The target is a Microvirga protein containing an antitoxin Xre/MbcA/ParS-like toxin-binding domain.

Target sequence: MPLNGSDREFTPYTAEKVDPLVDQAITHLERQIEQLRSLKGATPEIAMVIGKAHEIFGDLGALWLVRQNQVLQARPLDLIAQGKTDQVLQLLGQIEYGVYV

Starting minibinder, 90 residues: GISKDDYISYKFEADGQVAILAYQKISGKYSLYFFAEKIPGLEELVVQDTKEEAKEEIRKLLEKLREIAKEDPDVDIKNLEKFFEEYLAQ

Predicted structure:
């Protein structure tokens, strides 16, 4: 059925095809920024955990709270929201001192 | 609480990476914690009964890190490698 098949348009990647991929990456980053912003104005409980994470991880402390943690099988922030702050503090103590708290 | 006399630890922090190696005097165990900004799926805590078992977990982690750094030029592990290799040589 091809009339002149050898010269058909063959462009595997165009702006139209890749712009949605860029938008998807942007949306992911915006979600992470929003989650980090939600740490501002923290309750005393959250502020304590942020401070402890900063002592341990430095500038990466806030990022540690909002990323999936393989040991906890959850984001630390989500566990805090579920009232499981003790599990987060226990892990931080184990990391910092090498003992379960 | 816990005092620094209750444990011995060594910390690496650079290049968006943190590794903490600790001997836990109360439990008698060795631990390794690793966290990296650019390698979110490789965060882990490992606790072992002996120094040699802890060293083996470090070797496994180094192998993973080297493979990642080979494929991703934005991942720089030179300083982390030096930190781990110095520990492994003890």

The site spans two stretches of the target, Glu55 to Val71 and Leu91 to Val101, where helices and loops mix hydrophobic and polar groups. The binder faces it with strands and loops. All structures here are model-generated, and every effect on binding is predicted from them rather than measured. Each step makes one or more replacements in the template, the best design so far.

Step 1. Does the Phe35Tyr variant outperform the starting design at binding?

Prediction: Yes, by a wide margin, and it becomes the template. On the third strand, Phe35 rests against target Leu60, Leu63, Trp64 and Arg67; tyrosine instead meets Phe57, Leu60 and Trp64. Binder Lys11 and Glu13 gain hydrogen bonds to the target backbone, while Ala36 loses its bond to target Arg67. The added hydroxyl may favor a different seating of the sheet.

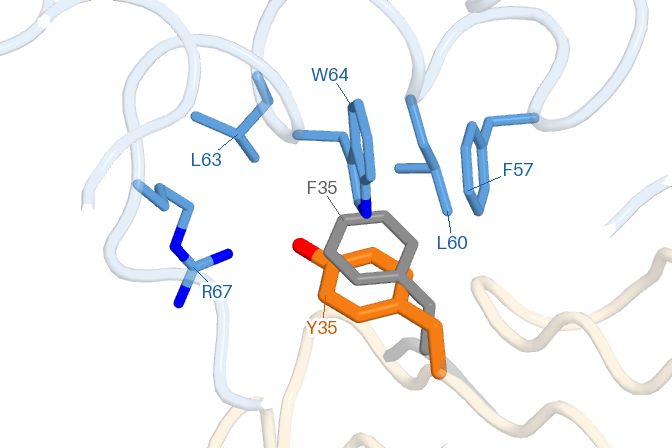
Phe35Tyr, old side chain gray and new orange, with target Phe57, Leu60, Leu63, Trp64 and Arg67 in blue. Dashes in these pictures mark polar contacts in a single prediction; the text goes by what most predictions agree on, which may be fewer bonds.

Step 2. Do Glu13Met, Ile26Val, Tyr35Phe and Glu44Asp render the binder less effective?

Prediction: Yes, far less effective, so the template stays. No reliable bound arrangement emerges. Undoing the tyrosine and removing Glu13's hydrogen bond to target Gly58 are plausible causes, though the four replacements cannot be separated.

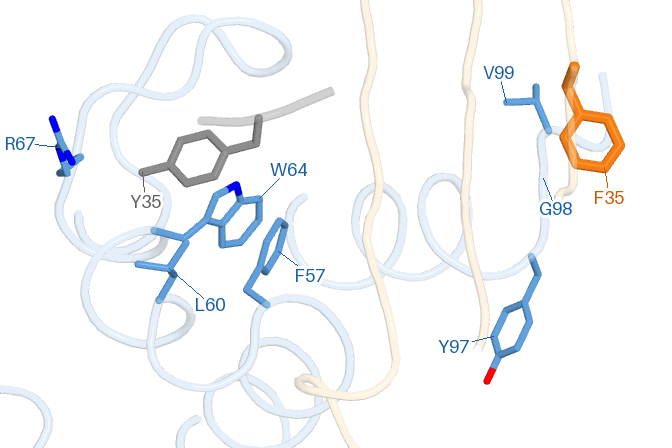
Tyr35Phe, overlaid on the earlier pose, near target Phe57, Leu60, Trp64 and Arg67.

Step 3. Would Glu13Leu, Gln17Phe, Gln24Asn and Ala54Leu be a step backward?

Prediction: No, a step forward, and all four are kept. On the first strand, Leu13 trades the bond to target Gly58 for hydrophobic contact with Phe57. On the second, the shorter Asn24 bonds to the backbone of target Tyr97 instead of to Tyr100. Either could help; binder Phe17 and Leu54 make no consistent contact.

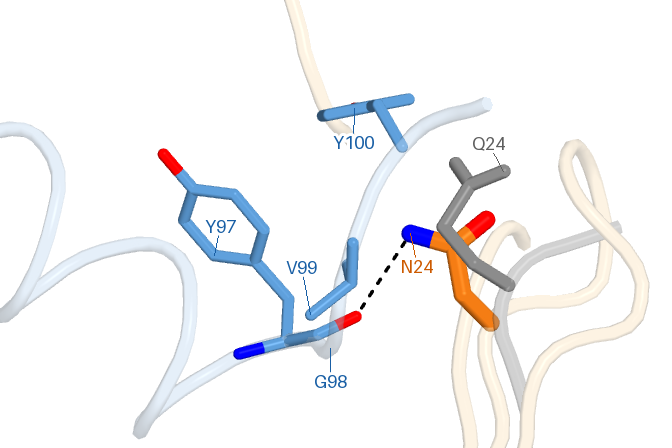
Gln24Asn beside target Tyr97, Gly98, Val99 and Tyr100.

Step 4. How does Tyr7Ala change binding?

Prediction: It erodes binding and is dropped. This first-strand position still touches target Tyr97, as binder Lys4 now does, but a methyl group probably cannot replace the broad surface of an aromatic ring.

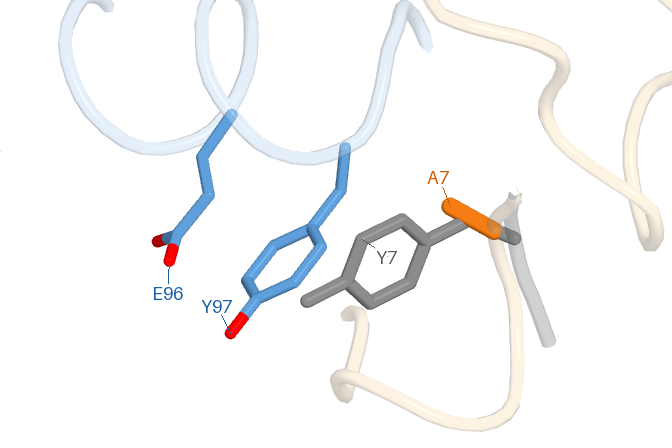
Tyr7Ala beside target Glu96 and Tyr97.

Step 5. How would binding shift if the binder took on Lys11Leu, Ile26Val and Glu44Leu?

Prediction: It would likely weaken sharply, so none is kept. The binder cannot be placed with confidence. Leucine's side chain cannot make the hydrogen bonds that Lys11 offers the backbone of target Glu55 and Ile56, which may matter. However, step 2 also includes Ile26Val and a change at position 44.

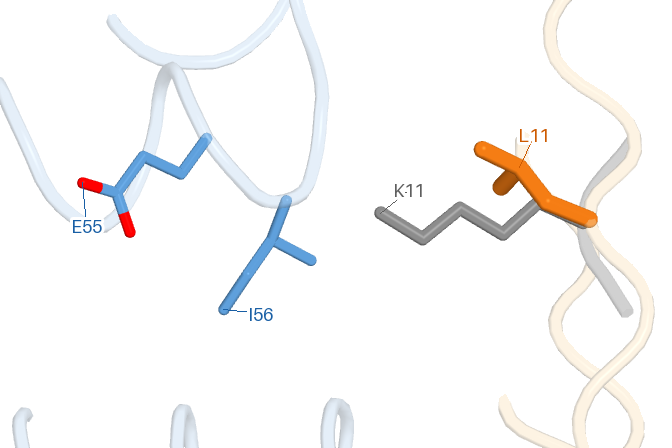
Lys11Leu beside target Glu55 and Ile56.

Step 6. Does the variant with Ile2Met, Ala22Val and Tyr35Met outperform the template?

Prediction: Yes, and it takes over as the template. On the second strand, Val22 packs against target Tyr97 and Gly98, which alanine only grazes. Met35 gives up tyrosine's hydrogen bond to target Arg67 but lies against Leu60 and Arg67, and the backbones of binder Ala36 and Glu37 now bond to that arginine. Met2 keeps isoleucine's partners. Fuller packing and a more flexible residue 35 may both contribute.

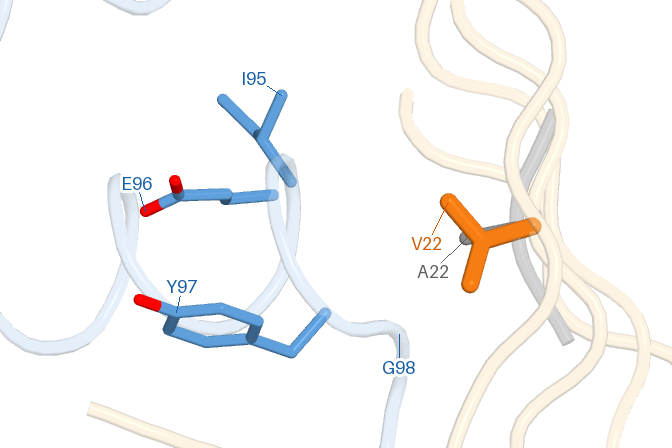
Ala22Val beside target Ile95, Glu96, Tyr97 and Gly98.

Step 7. Do Met2Ile, Tyr10Gln and Leu88Ile make the binder less effective?

Prediction: No, about equally effective, and the template stands. Loop residue 2 keeps target Tyr97 but loses Tyr100, apparently at little cost. Binder positions 10 and 88 have no regular partner on the target before or after.

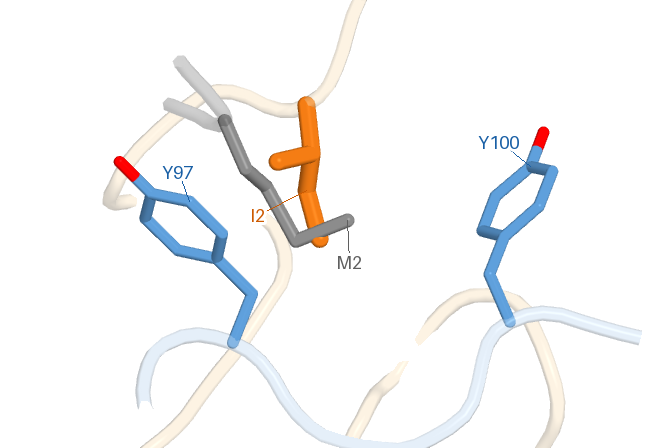
Met2Ile beside target Tyr97 and Tyr100.

Step 8. Would Tyr7Ile set this binder back?

Prediction: Yes, binding worsens greatly, so Tyr7 stays. Isoleucine loses target Tyr97 and only brushes Glu96. Binder Lys11 and Ser27 also lose bonds to the backbone of target Glu55 and Val99, respectively. A branched side chain may fit poorly where a flat ring lies, disturbing the wider interface.

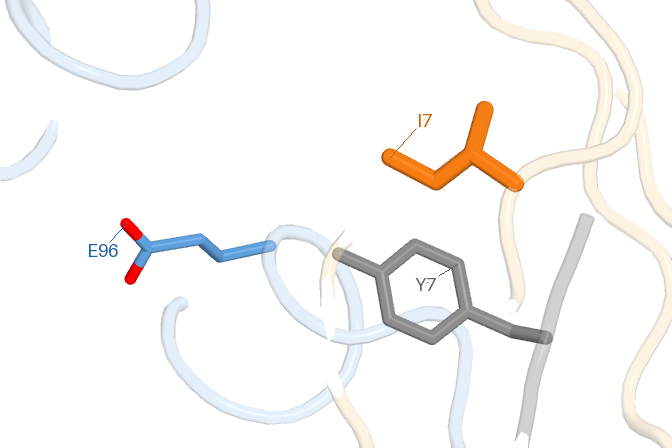
Tyr7Ile near target Glu96, with the old binder overlaid on the new pose.

Step 9. Briefly, what does Met2Ile alone do to binding?

Prediction: It leaves binding much as it is, and Met2 remains. Contact with target Tyr100 again disappears while Tyr97 is retained, suggesting that either hydrophobic side chain serves here.

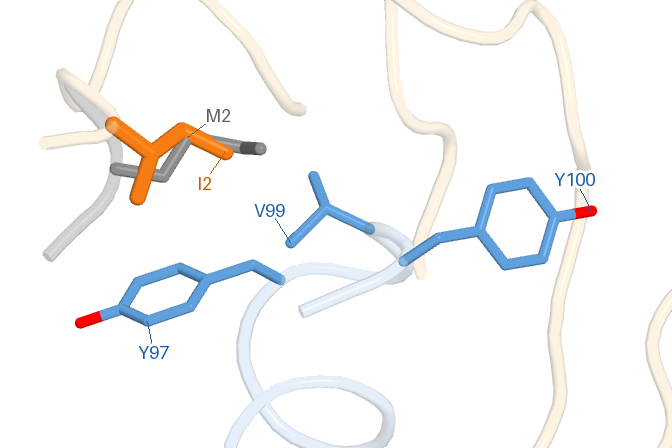
Met2Ile with target Tyr97, Val99 and Tyr100.

Step 10. How would binding shift with Met2Glu, Ala36Lys, Glu37Arg and Glu43Asp?

Prediction: It would likely weaken greatly, and the set is discarded. No dependable complex is found. In the template, the backbones of Ala36 and Glu37 bond to target Arg67, so positive charges here may repel it. Shortening loop residue Glu43 could also break its bonds to target Asn69 and Gln70.

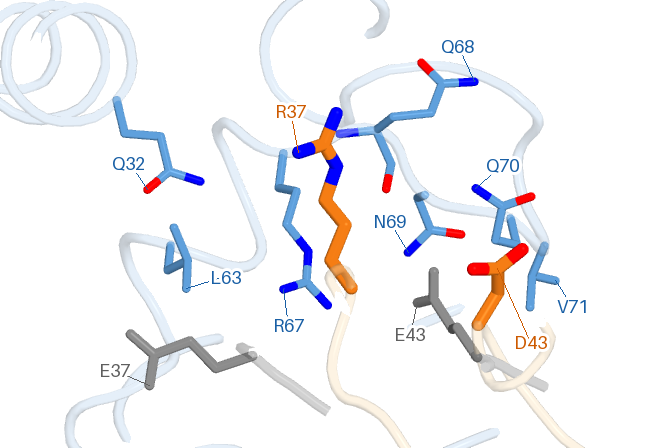
Glu43Asp and Glu37Arg, overlaid on the earlier pose, near target Leu63, Arg67, Asn69 and Gln70.

Step 11. Does the Ser31Thr variant bind better than the template?

Prediction: No, they perform alike, and Ser31 stays. The extra methyl group on the third strand firms up a glancing contact with target Gly98, probably burying too little surface to matter.

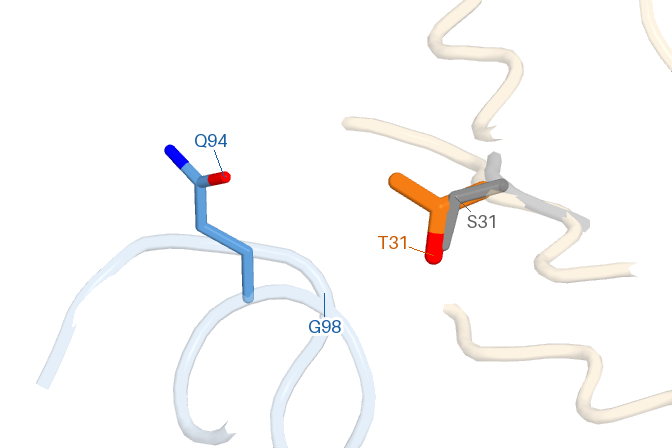
Ser31Thr beside target Gln94 and Gly98.

Step 12. Does Tyr10Gln render the binder less effective?

Prediction: No, about equally effective; the template is unchanged. Neither residue engages the target steadily. Side chains alternate faces along a strand, so position 10 probably points away while its neighbor Lys11 points toward the site.

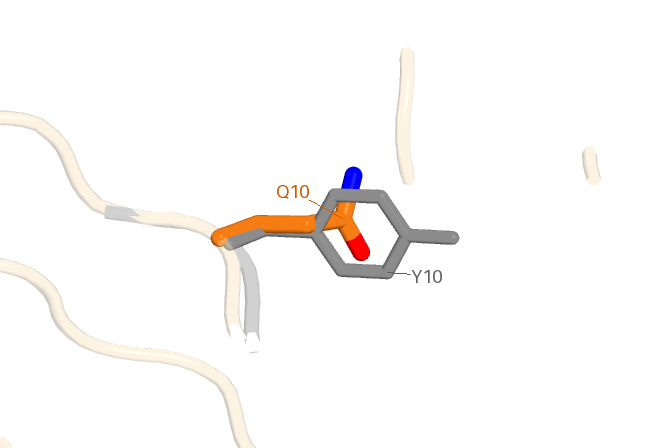
Tyr10Gln, with no target residue close enough to draw.

Step 13. Would Tyr7Leu, Ile20Glu, Met35Tyr and Glu37Leu be a step backward?

Prediction: Yes, a large one, and none is carried forward. The binder's placement becomes uncertain. Ile20, on the second strand, sits against target Phe57 and Ile95, where burying a charge should be costly. Losing the Tyr7 ring may add to the damage.

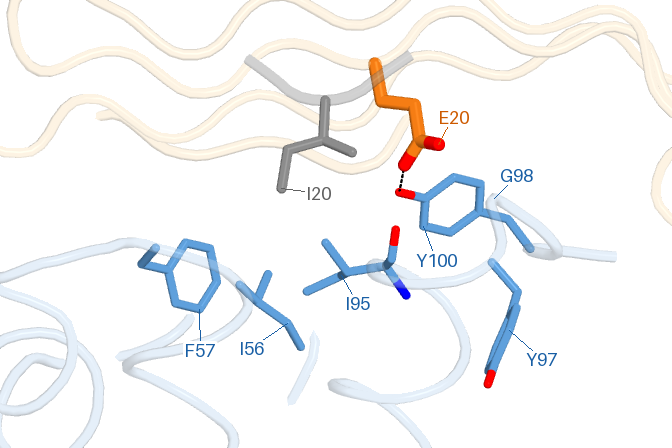
Ile20Glu near target Ile56, Phe57, Ile95 and Tyr97.

Step 14. In short, how do Lys11Ile, Tyr33Arg and Glu37Ser change binding?

Prediction: They erode it severely, so the template holds. No convincing pose results. On the template's third strand, Tyr33 contacts target Phe57 and Ile95 and hydrogen-bonds to Trp64. Arginine seems ill suited to that oily patch, but Lys11's bonding group and much of Glu37's packing surface are removed too.

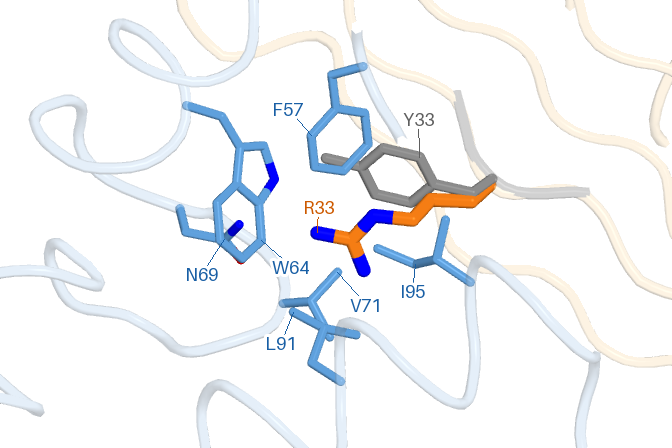
Tyr33Arg, overlaid on the earlier pose, near target Phe57, Trp64 and Ile95.

Step 15. How would binding respond to Met2Trp, Gly16Tyr, Pro40Gln and Glu43His?

Prediction: It would likely weaken a great deal, and these loop replacements are dropped. His43 still touches target Asn69 and Gln70 but lacks glutamate's hydrogen bonds. Trp2 exchanges target Tyr100 for Val99, and binder Ser27 loses both. Positions 16 and 40 lose only faint contacts. Together, the losses seem to outweigh a new salt bridge from binder Glu37 to target Arg67.

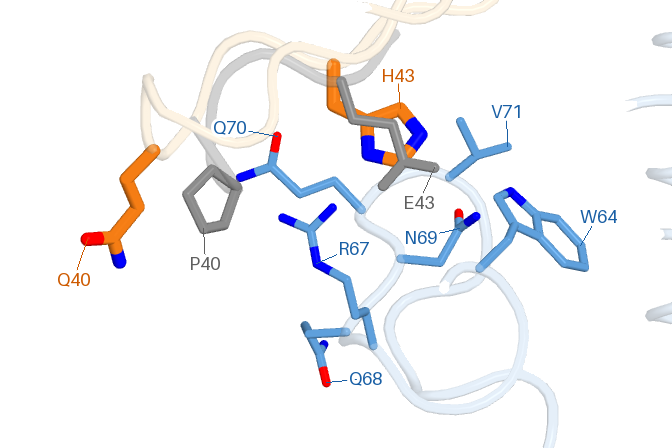
Glu43His and Pro40Gln near target Arg67, Asn69 and Gln70.

Step 16. Does the variant with Tyr7Ala, Lys11Arg, Phe17Tyr and Pro40Lys outperform the template?

Prediction: No, it underperforms and is set aside. Arg11 preserves the bonds to target Glu55 and Ile56, and binder positions 17 and 40 are marginal to the interface. Ala7 still meets target Tyr97, but step 4 makes it the likeliest cause.

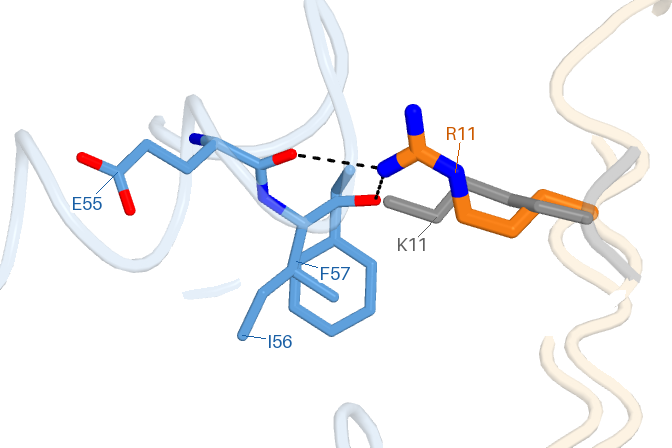
Lys11Arg beside target Glu55, Ile56 and Phe57.

Step 17. Does Leu13Ala make the binder less effective?

Prediction: No, about equally effective, and Leu13 is retained. Alanine no longer reaches target Phe57, and binder Ile20 loses its packing against Phe57 and Ile95. The contacts do not explain why this costs so little.

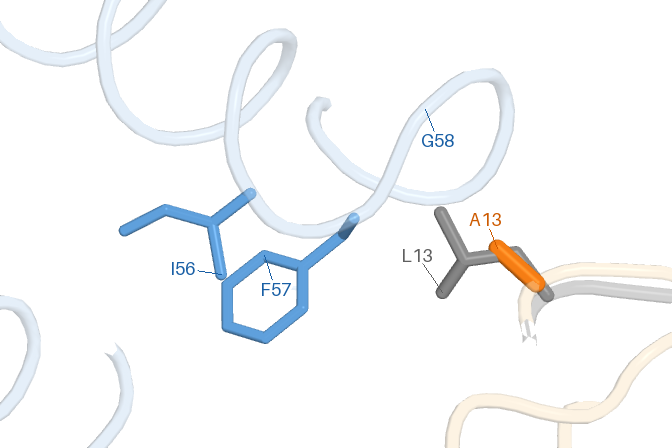
Leu13Ala beside target Ile56, Phe57 and Gly58.

Step 18. Would Gln48Arg be a setback?

Prediction: No, more like standing still, so the template stays. Neither side chain at this fourth-strand position makes lasting contact with the target, which probably explains why the new charge is tolerated.

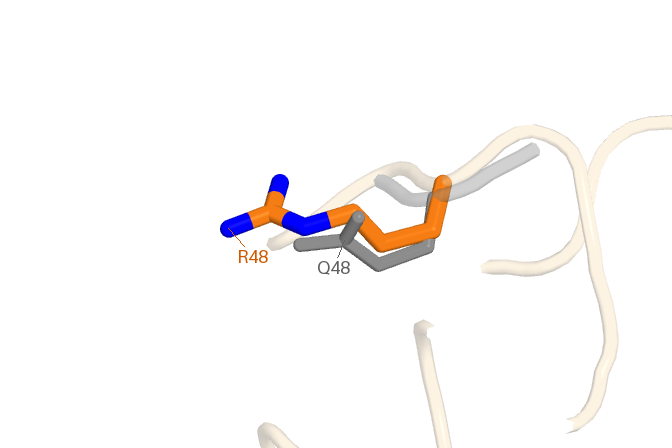
Gln48Arg, with no target residue near enough to show.

Step 19. Put briefly, how do Met2Lys, Val22Leu, Asn24Val and Ser27Met change binding?

Prediction: They erode it and are not kept. Val24 and Met27 lose the hydrogen bonds to the backbone of target Tyr97 and Val99. Leu22 trades target Gly98 for Glu96, and Lys2 loses Tyr100. This stretch of backbone may need polar partners, though no replacement is tested alone.

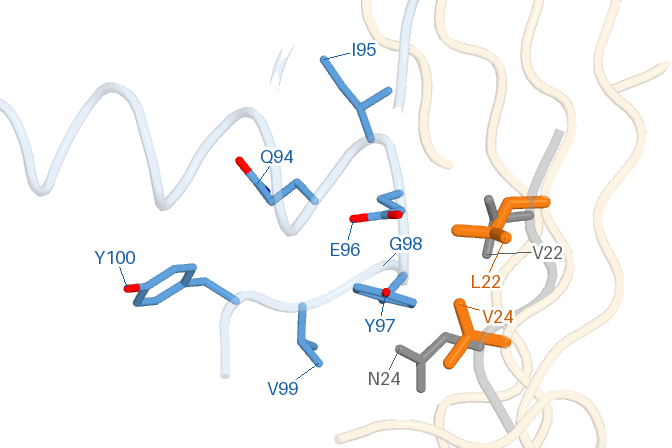
Val22Leu and Asn24Val along target Gln94 to Tyr100.

The best design overall comes from step 6 and is predicted to bind far better than the start. It carries Ile2Met, Glu13Leu, Gln17Phe, Ala22Val, Gln24Asn, Phe35Met and Ala54Leu, and its interface is modelled with confidence.

Final sequence: GMSKDDYISYKFLADGFVAILVYNKISGKYSLYFMAEKIPGLEELVVQDTKEELKEEIRKLLEKLREIAKEDPDVDIKNLEKFFEEYLAQ

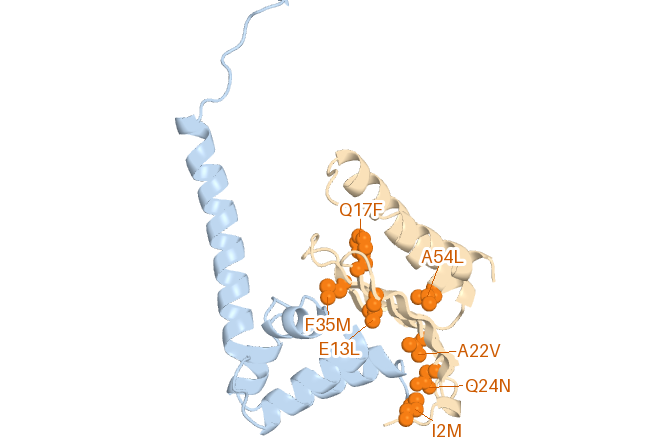
The whole final complex, target pale blue and binder pale orange, with side chains that differ from the start as orange spheres.

The predictions favor a binder sheet with a hydrophobic face and hydrogen-bonding groups around it. The clearest preference is tyrosine at position 7, against target Tyr97. At position 35, near target Leu60 and Arg67, tyrosine beats phenylalanine, and methionine serves in the best design. Grouped replacements give less direct support to Ile20 and Tyr33 over target Phe57 and Ile95, and to a compact Val22 beside Gly98.

With the same caution, they favor a long hydrogen-bond donor at binder position 11 and small polar residues at 24 and 27, all bonding to the target backbone, plus Glu43 reaching target Asn69 and Gln70. Binder position 2 accepts methionine or isoleucine, and positions 10, 13, 31 and 48 tolerate the single replacements tried. The predictions argue against removing the ring at 7, burying charge at 20 or 33, placing positive residues beside target Arg67, or stripping away the surrounding hydrogen bonds.